# Nanobody recognition of a glyoxylase-like hydrolase

The target is a glyoxylase-like metal-dependent hydrolase (beta-lactamase superfamily II) from *Corynebacterium*.

Target sequence: MKIEGFTAGPFQANTYVVINGDRALVIDPGMSAYGPTMEIVEREGVTLEAVVLTHGHIDHVRDAAEFELPTYIHPDDEVMFDFSSKPMQEFAQIFAPAIPMMGLDTFKKPGDLRHVNDGETLEVAGLSFTVIHAPGHSPGCVIFKSNSELVAFTGDVIFAGSVGRTDVPLCSPEAMQRSLAGPVWDLADELTLLSGHGPATTMERERATNPYLREAKQASAH

Starting nanobody, numbered sequentially: QVQLVESGGGLVQAGGSLRLSCAASGSNLSNYDVGWYRQAPGKQRELVAVIYIDGLIIYADSVEGRSTISSDNAKNTVYLQLSSLKPEDTAVYYCNAFRIRQGRLTINRRYWGQGTQVTVSS

The predicted pose of the binder on its target:
């Protein structure tokens, strides 16, 4: 398994192209991610077979439909493709200065949208992942844990030294606390964490040093 | 590309000490984060200690105050000193070298040794 990551768009979200021999998938192709993704696909001479989404925020999903491929998301974030919905209208008010950069005129729901749920195995491009639901930053936040390599794609659940914000529409600080203290805390020490923003880290480093993860765990003891 | 060989395991009485060694060939360990992990029969592998390139050292709670991880770059070797050993420390101990780099090419590679058995008798 080979992983090529890049930052894309004004929120500097991480997009990952995951390669298995001549087959590939893309994780979180957000704003301006289509071009760089296809450059990698063409340079490596691979077939892109799927889009895999850690959560439904625009900086992670904006280009998903452009690939015209099977696209996987947790069902609780599907509403985030609908910018006419009440939560997304609230989002647009909060992030109004950034709206022109989101490309909403051409943003659309993928034509082949498929669901992943907690505890399921996702098999795409000959790769296998365990789906771990970790809501809080969004209701449909998931971690994709590789079943063959010591790596997990954590989206905006946990970052190097931080966690996903819980002050935007559809968030839940209470759900985030439970996710951090439970399924996130229980991730294996040796996992490399490839997040939606910022540098890679390890689960053992974050368990020992991440103040937000540690605070969540301490709160669960009461 | 890096090959790791653990040594220094064996049978020891409770309260005793051991020094485990992780000797490398093929690359310099100074270019890697290096960890010690252990696995008892029927249990999941767990962290013992990690020394990061940036100088951060992490110990698992179960061995805090009873272990010291260190490196000797001249010998291309990382050591784990275990003291005040308990029967629950009985396990196979593995050395792991890894380098995580993110950019245009995300590199995530872990190299494992074969393990060394530590047995603590009461």
């Amino acid at each position: 398994m080979k992983i090529e990551g890049f930052t894309a768009g004004p929120f500097q979200a991480n997009t990952y192209v995951v390669i298995n021999g001549d087959r590939a998938l893309v994780i979180d192709p957000g704003m301006s991610a289509y071009g760089p993704t296809m450059e990698i696909v063409e340079r490596e001479g691979v077939t892109l077979e799927a889009v895999v989404l850690t959560h439904g925020h625009i900086d992670h999903v904006r280009d998903a439909a452009e690939f015209e491929l099977p696209t996987y998301i947790h069902p609780d974030d599907e509403v985030m493709f609908d910018f006419s919905s009440k939560p997304m209208q609230e989002f647009a008010q909060i992030f109004a200065p950034a709206i022109p950069m989101m490309g909403l005129d051409t943003f659309k729901k993928p034509g082949d949208l498929r669901h992943v749920n907690d505890g399921e195995t996702l098999e795409v491009a000959g790769l296998s992942f365990t789906v771990i639901h970790a809501p809080g930053h969004s209701p449909g936040c998931v971690i994709f844990k590789s079943n063959s390599e010591l790596v997990a794609f954590t989206g905006d659940v946990i970052f190097a030294g931080s966690v996903g914000r819980t002050d935007v529409p559809l968030c839940s600080p209470e759900a985030m606390q439970r996710s951090l203290a439970g399924p996130v805390w229980d991730l294996a020490d040796e996992l490399t964490l490839l997040s939606g923003h910022g540098p890679a880290t390890t689960m053992e480093r974050e368990r020992a040093t991440n103040p937000y993860l540690r605070e969540a765990k301490q709160a669960s003891a009461h | 590309q890096v090959q790791l060989v653990e040594s220094g395991g064996g049978l020891v009485q409770a309260g005793g000490s051991l020094r485990l060694s992780c000797a490398a060939s093929g690359s310099n360990l100074s270019n890697y984060d290096v960890g010690w992990y252990r696995q008892a029969p029927g249990k999941q592998r767990e962290l013992v200690a990690v020394i990061y390139i940036d100088g951060l050292i992490i110990y698992a709670d179960s061995v805090e105050g009873r272990s010291t991880i260190s490196s000797d770059n001249a010998k291309n070797t990382v050591y784990l000193q275990l003291s005040s050993l308990k029967p629950e420390d009985t396990a196979v101990y593995y050395c792991n070298a890894f380098r995580i780099r993110q950019g245009r090419l995300t590199i995530n590679r872990r190299y494992w040794g074969q393990g060394t058995q530590v047995t603590v008798s009461s």

All structures and binding outcomes here are predictions from modelled interfaces, not measurements.

## Round 1: D54W and Q102S

Binder D54, in CDR2, forms a salt bridge with R205 on a target helix. Q102, in CDR3, lies against target P199 and hydrogen-bonds to the G198 backbone.

Predicted affinity falls sharply, and the starting design remains the baseline. The model cannot place the variant reliably. Tryptophan removes the charge that complements R205 and serine shortens the reach toward G198, so either could be responsible.

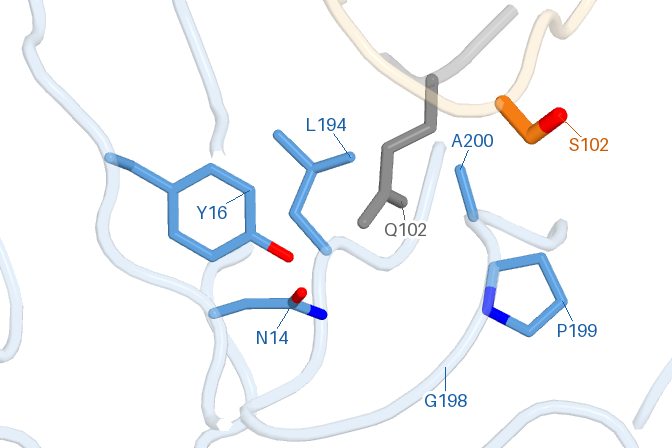
Q102S near target G198 and P199, with the old side chain gray, the new one orange and target residues blue. Dashes in these pictures mark polar contacts in a single prediction; a bond that most other predictions lack is treated as absent in the text.

## Round 2: R104Y and N108V

In CDR3, R104 pairs with target E4 but also sits near the like-charged R43. N108 has no persistent contact.

The variant scores above the baseline and replaces it. Y104 hydrogen-bonds to target R43, while V108 finds no lasting partner. Relief of charge repulsion may help, as may valine's preference for extended backbones, but the effects cannot be separated.

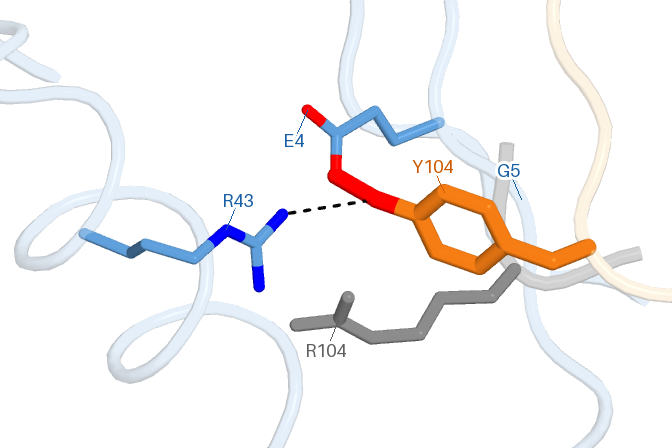
R104Y with target E4, G5 and R43.

## Round 3: Y104L and R109G

Y104 holds the hydrogen bond to target R43; R109, also in CDR3, has no regular partner.

The result is a predicted loss, so both edits are dropped. Neither new residue engages the target. Leucine cannot replace the tyrosine's hydrogen bond, and glycine may loosen the loop.

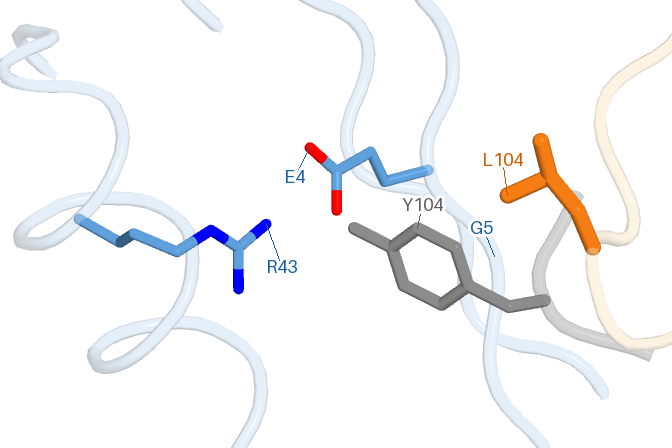
Y104L with target E4, G5 and R43.

## Round 4: Y104R and T106I

Y104 bonds to target R43, while T106, further along CDR3, only grazes I3 on a target strand.

Predicted affinity is essentially unchanged, and the baseline stays. R104 recovers the salt bridge to target E4 and bonds backbone to backbone with G5. I106 pairs likewise with target I3 and nestles against I3, Y16 and L194. These gains may be offset by renewed repulsion from R43 and the loss of binder Y52's hydrogen bond to target E204.

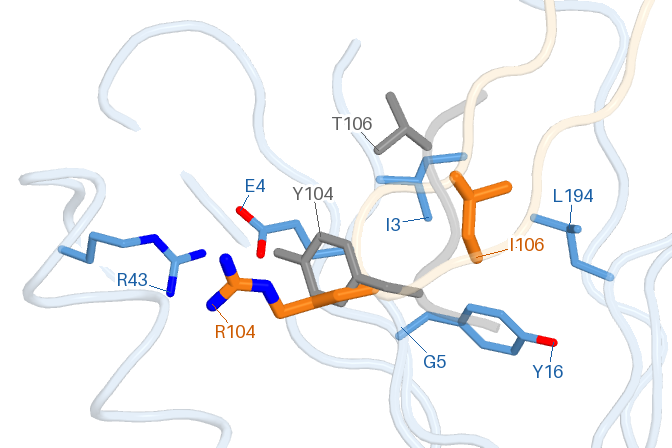
T106I and Y104R with target I3, E4, G5, Y16, R43 and L194.

## Round 5: F98I and I100Y

These CDR3 residues cover neighboring parts of the target: F98 rests on T202, and I100 on T192 and A200.

The pair is predicted to be very damaging and is discarded. I98 shifts to target T192, while Y100 retains only A200. Binder L47 and Y52 lose hydrogen bonds to target D189 and E204, respectively. Moving the aromatic bulk from position 98 to 100 may disturb how the whole face seats.

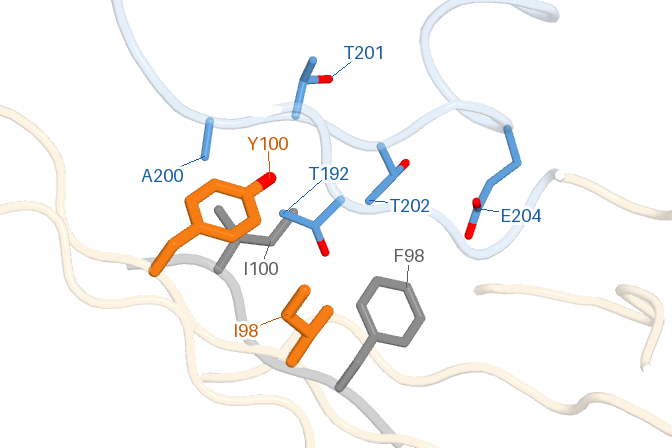
I100Y and F98I with target T192, A200, T201, T202 and E204.

## Round 6: L29I, Y104R and T106I

L29, in CDR1, makes no sustained contact. Y104 bonds to target R43, and T106 brushes I3.

The design scores level with the baseline and is not kept. R104 and I106 engage the target strand as in round 4, and I29 stays out of the interface. The matching outcomes suggest that L29I matters little.

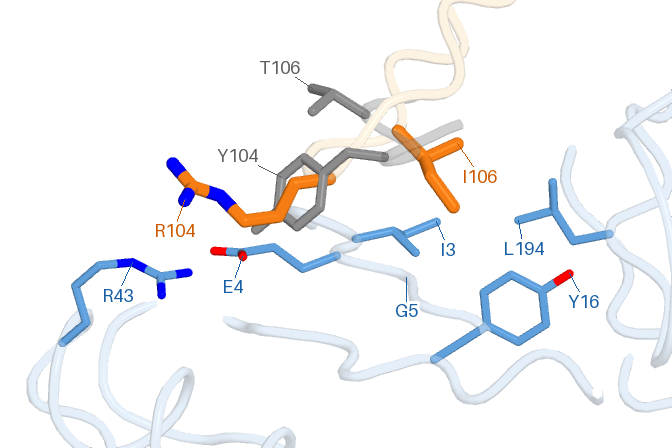
T106I and Y104R beside target I3, E4, G5, Y16, R43 and L194.

## Round 7: I100L and I107D

I100 sits against target T192 and A200, whereas I107, also in CDR3, has no stable contact.

Both edits are predicted to be tolerated, without displacing the baseline. L100 lies along the target loop at A200, T201 and T202, and D107 remains unengaged. Leucine seems to offer a comparable nonpolar fit.

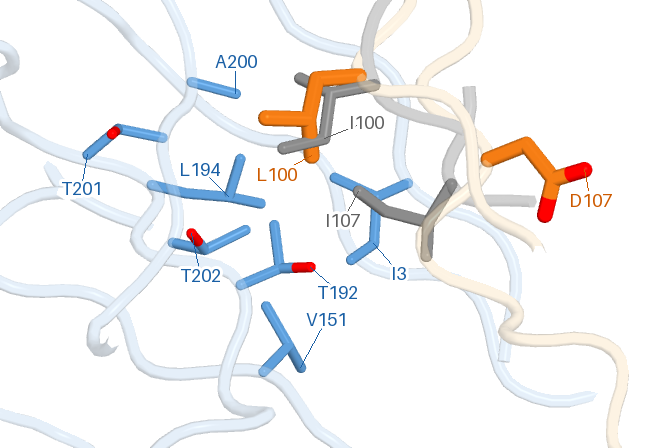
I100L and I107D with target I3, V151, T192, L194 and A200 to T202.

## Round 8: F98Y and R110Y

F98 rests on target T202. R110, late in CDR3, leans against target L150 and E190 and hydrogen-bonds to the E190 backbone.

By the model, this variant is far less likely to bind, and it is set aside. No dependable binding arrangement emerges. The added hydroxyl at 98 may fit poorly, or the acidic patch around target E190 may need arginine's charge.

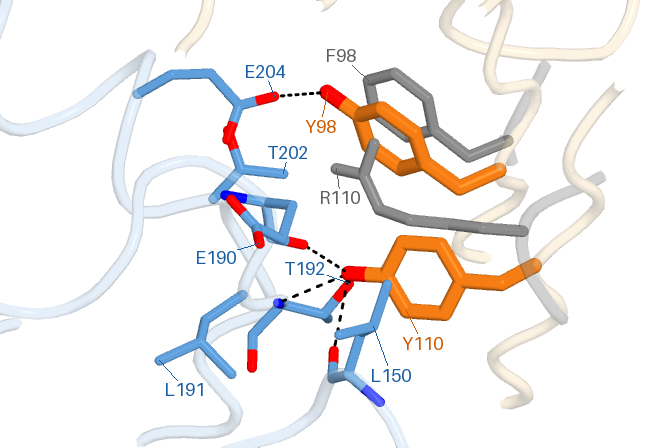
R110Y and F98Y with target L150, E190, L191, T192, T202 and E204.

## Round 9: Y104F and I107T

Y104 bonds to target R43, and I107 has no consistent partner.

The variant scores below the baseline, which stands. F104 merely skims target G5 and F6, and T107 skims I3. Phenylalanine keeps the ring but lacks the hydroxyl, suggesting, with round 3, that position 104 needs a polar group. I107T may also contribute.

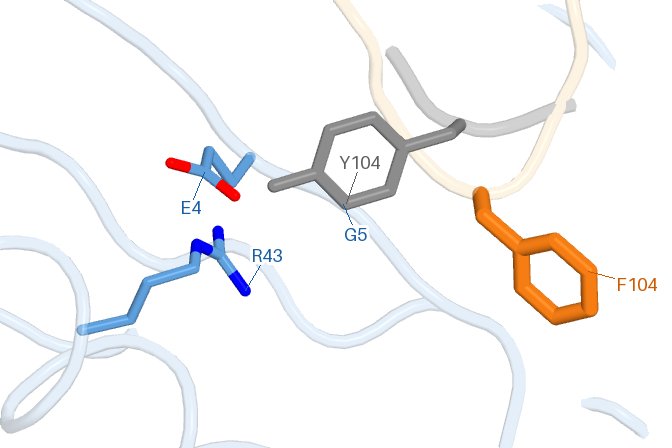
Y104F with target E4, G5 and R43.

## Round 10: I100L, T106I and I107D

I100 touches target T192 and A200, T106 lightly meets I3, and I107 is unengaged.

Predicted affinity rises, and all three edits enter the baseline. L100 spans target T192 and A200 to T202, while D107 stays free. I106 pairs with the backbone of target I3 and fits against I3, Y16 and L194.

Only T106I distinguishes this design from round 7, so it earns the credit in this setting, probably by covering a hydrophobic patch that suits threonine less well. Context matters, since it brought no net gain alongside Y104R in rounds 4 and 6.

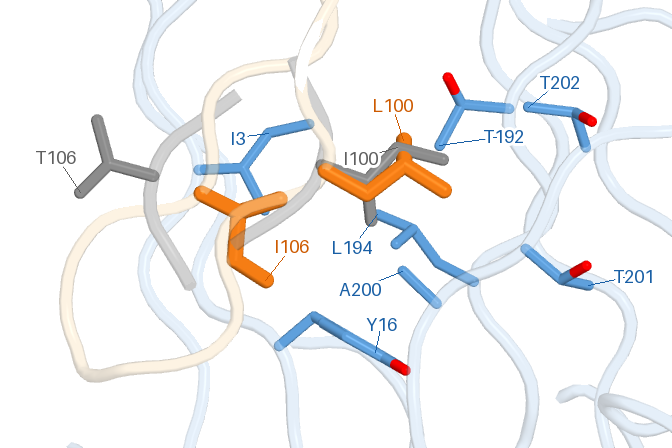
T106I and I100L with target I3, Y16, T192, L194 and A200 to T202.

## Round 11: V34A and Y104R

V34, in CDR1, has no lasting target contact. In the current baseline, Y104 bonds through its backbone to target G5.

The predicted effect is neutral, and neither edit is kept. A34 remains outside the interface. R104 preserves the backbone bond and adds a salt bridge to target E4, perhaps counterbalanced by nearby R43 or by the smaller side chain at 34.

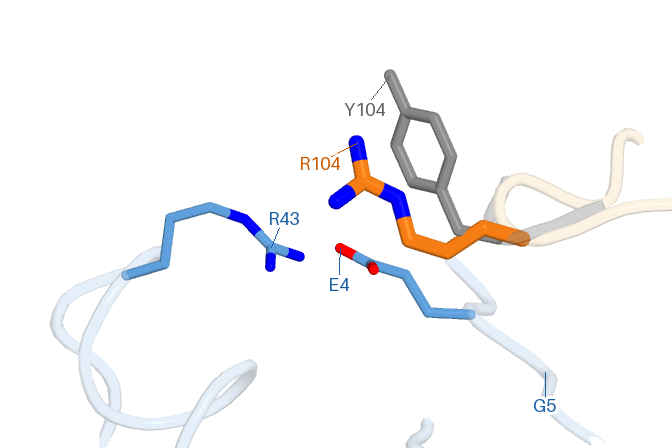
Y104R with target E4, G5 and R43.

## Round 12: D33N and Y104R

D33, in CDR1, has no persistent partner, and Y104 again offers its backbone to target G5.

This combination is predicted to be advantageous and becomes the baseline. R104 keeps the G5 bond and both lies against and pairs with target E4, though R43 is still close. N33 makes no stable contact.

The contrast with round 11 points to the CDR1 edits, but the contacts do not explain it. Removing a negative charge may help near a target surface bearing D189, E190 and E204.

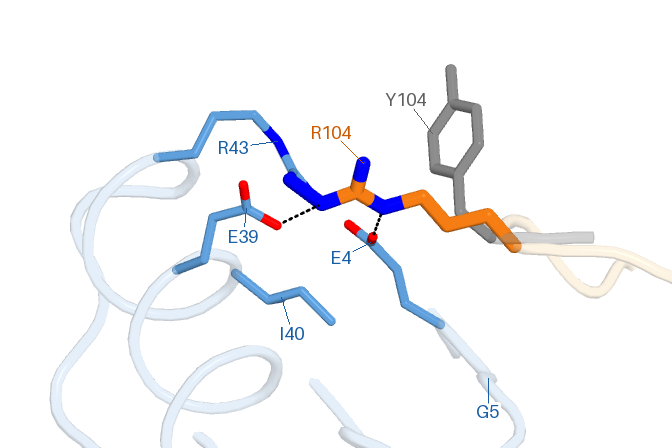
Y104R with target E4, G5, E39, I40 and R43.

## Round 13: L29I, L56V and R101S

L56, in CDR2, lies against R205 and T209 on the target helix. L29 and CDR3's R101 have no regular partners.

Predicted affinity holds steady, as does the baseline. V56 keeps target R205 but loses T209, S101 grazes A200, and I29 remains unengaged. The T209 contact appears dispensable.

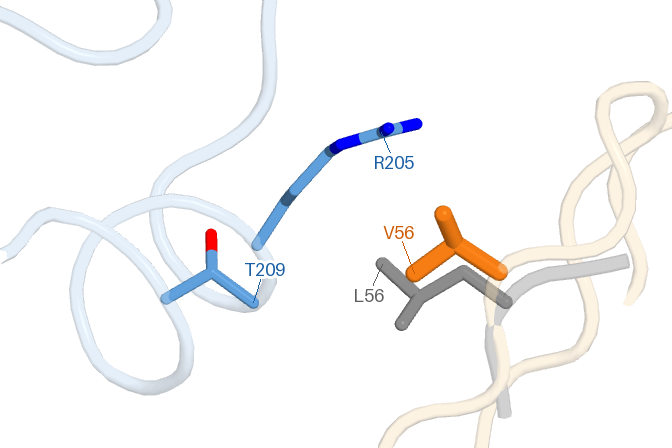
L56V with target R205 and T209.

## Round 14: Y52R, I58T and L100F

In CDR2, Y52 hydrogen-bonds to target T202 and E204 and rests against E204 and R205, while I58 covers R205 and A208. L100 meets target T201 and T202.

A large predicted loss rules the variant out. R52 forfeits those hydrogen bonds and puts positive charge beside target R205, and T58 only brushes A208 and T209. F100 touches more of the target, but framework Y37 loses its hold on D189 and E190. Repulsion and poorer helix packing are plausible causes, though no edit is isolated.

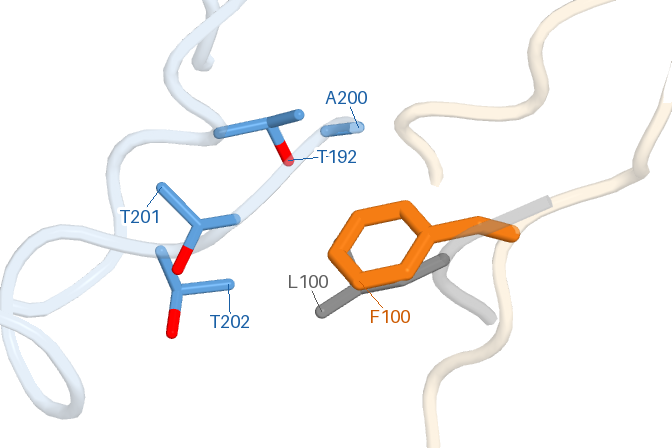
L100F with target T192, A200, T201 and T202.

## Round 15: L56F and L100I

L56 contacts target R205 and T209, and L100 lies along T201 and T202.

The model rates this design less likely to bind, so the baseline is retained. F56 keeps the same partners, but I100 reaches only target A200, and binder Y37 loses its bond to the E190 backbone. Leucine may now fit better at 100, although round 7 showed little preference; the bulk of F56 could also be responsible.

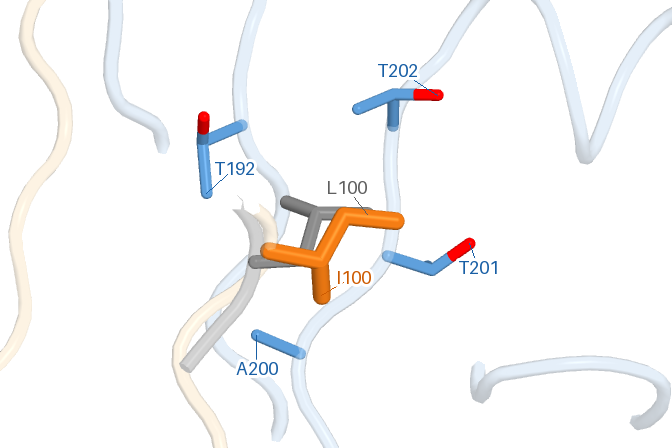
L100I with target T192, A200, T201 and T202.

## Round 16: Y52W, G103P and R110Y

Y52 bonds to target T202 and E204, and G103, in CDR3, grazes G5. R110 contacts target L150 and E190 and forms a salt bridge with E204.

The variant scores far below the baseline and is dropped. W52 keeps the E204 hydrogen bond but loses the one to T202, and P103 leaves the target. Y110 preserves the L150 and E190 contacts but cannot form the salt bridge. Binder Y37 also loses hydrogen bonds to target E190 and E204. A weakened polar network is a likely cause, and proline may strain the loop.

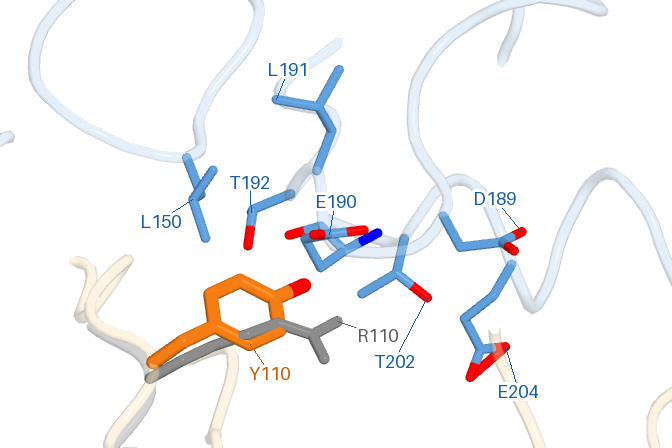
R110Y with target L150, D189 to T192, T202 and E204.

## The resulting design

The best design comes from round 12. It carries D33N, I100L, T106I, I107D and N108V, with R104 restored. It has a confidently modelled interface and is predicted to bind far better than the start.

Final sequence: QVQLVESGGGLVQAGGSLRLSCAASGSNLSNYNVGWYRQAPGKQRELVAVIYIDGLIIYADSVEGRSTISSDNAKNTVYLQLSSLKPEDTAVYYCNAFRLRQGRLIDVRRYWGQGTQVTVSS

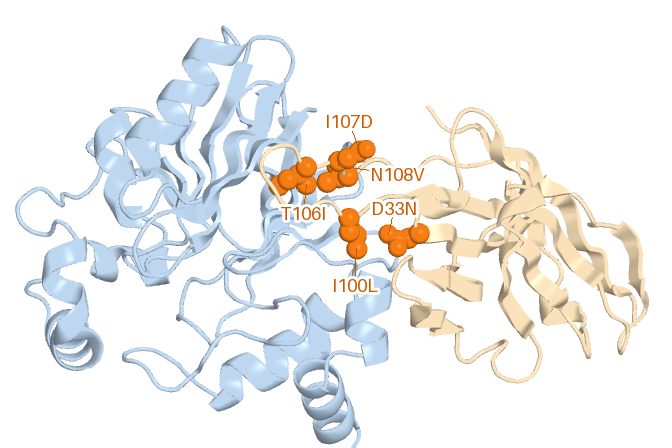
The final complex, with the target pale blue, the binder pale orange and side chains that differ from the start as orange spheres.

## What the target wants

The predictions favor a CDR3 that pairs with the backbone at target I3 and G5. Isoleucine at binder position 106 covers target I3, Y16 and L194, and valine at 108 meets I3, V151 and T192. Position 104 suits arginine or tyrosine, which can make polar contacts with target E4 or R43. Along the target's P199 to T202 loop, the favored binder residues are Q102, L100 and F98.

Around target R205, the model favors binder Y52 for hydrogen bonds, D54 for complementary charge, and aliphatic side chains at 56 and 58. Binder Y37 and R110 engage acidic E190 and E204, with L47 against D189. Neutral asparagine at 33 accompanies a predicted gain without direct contact.

The predictions argue against purely nonpolar residues at 104, aromatics at 100, positive charge beside target R205, and replacing binder D54 or R110 with aromatics. Each was tried alongside other edits, so these cautions remain inferences.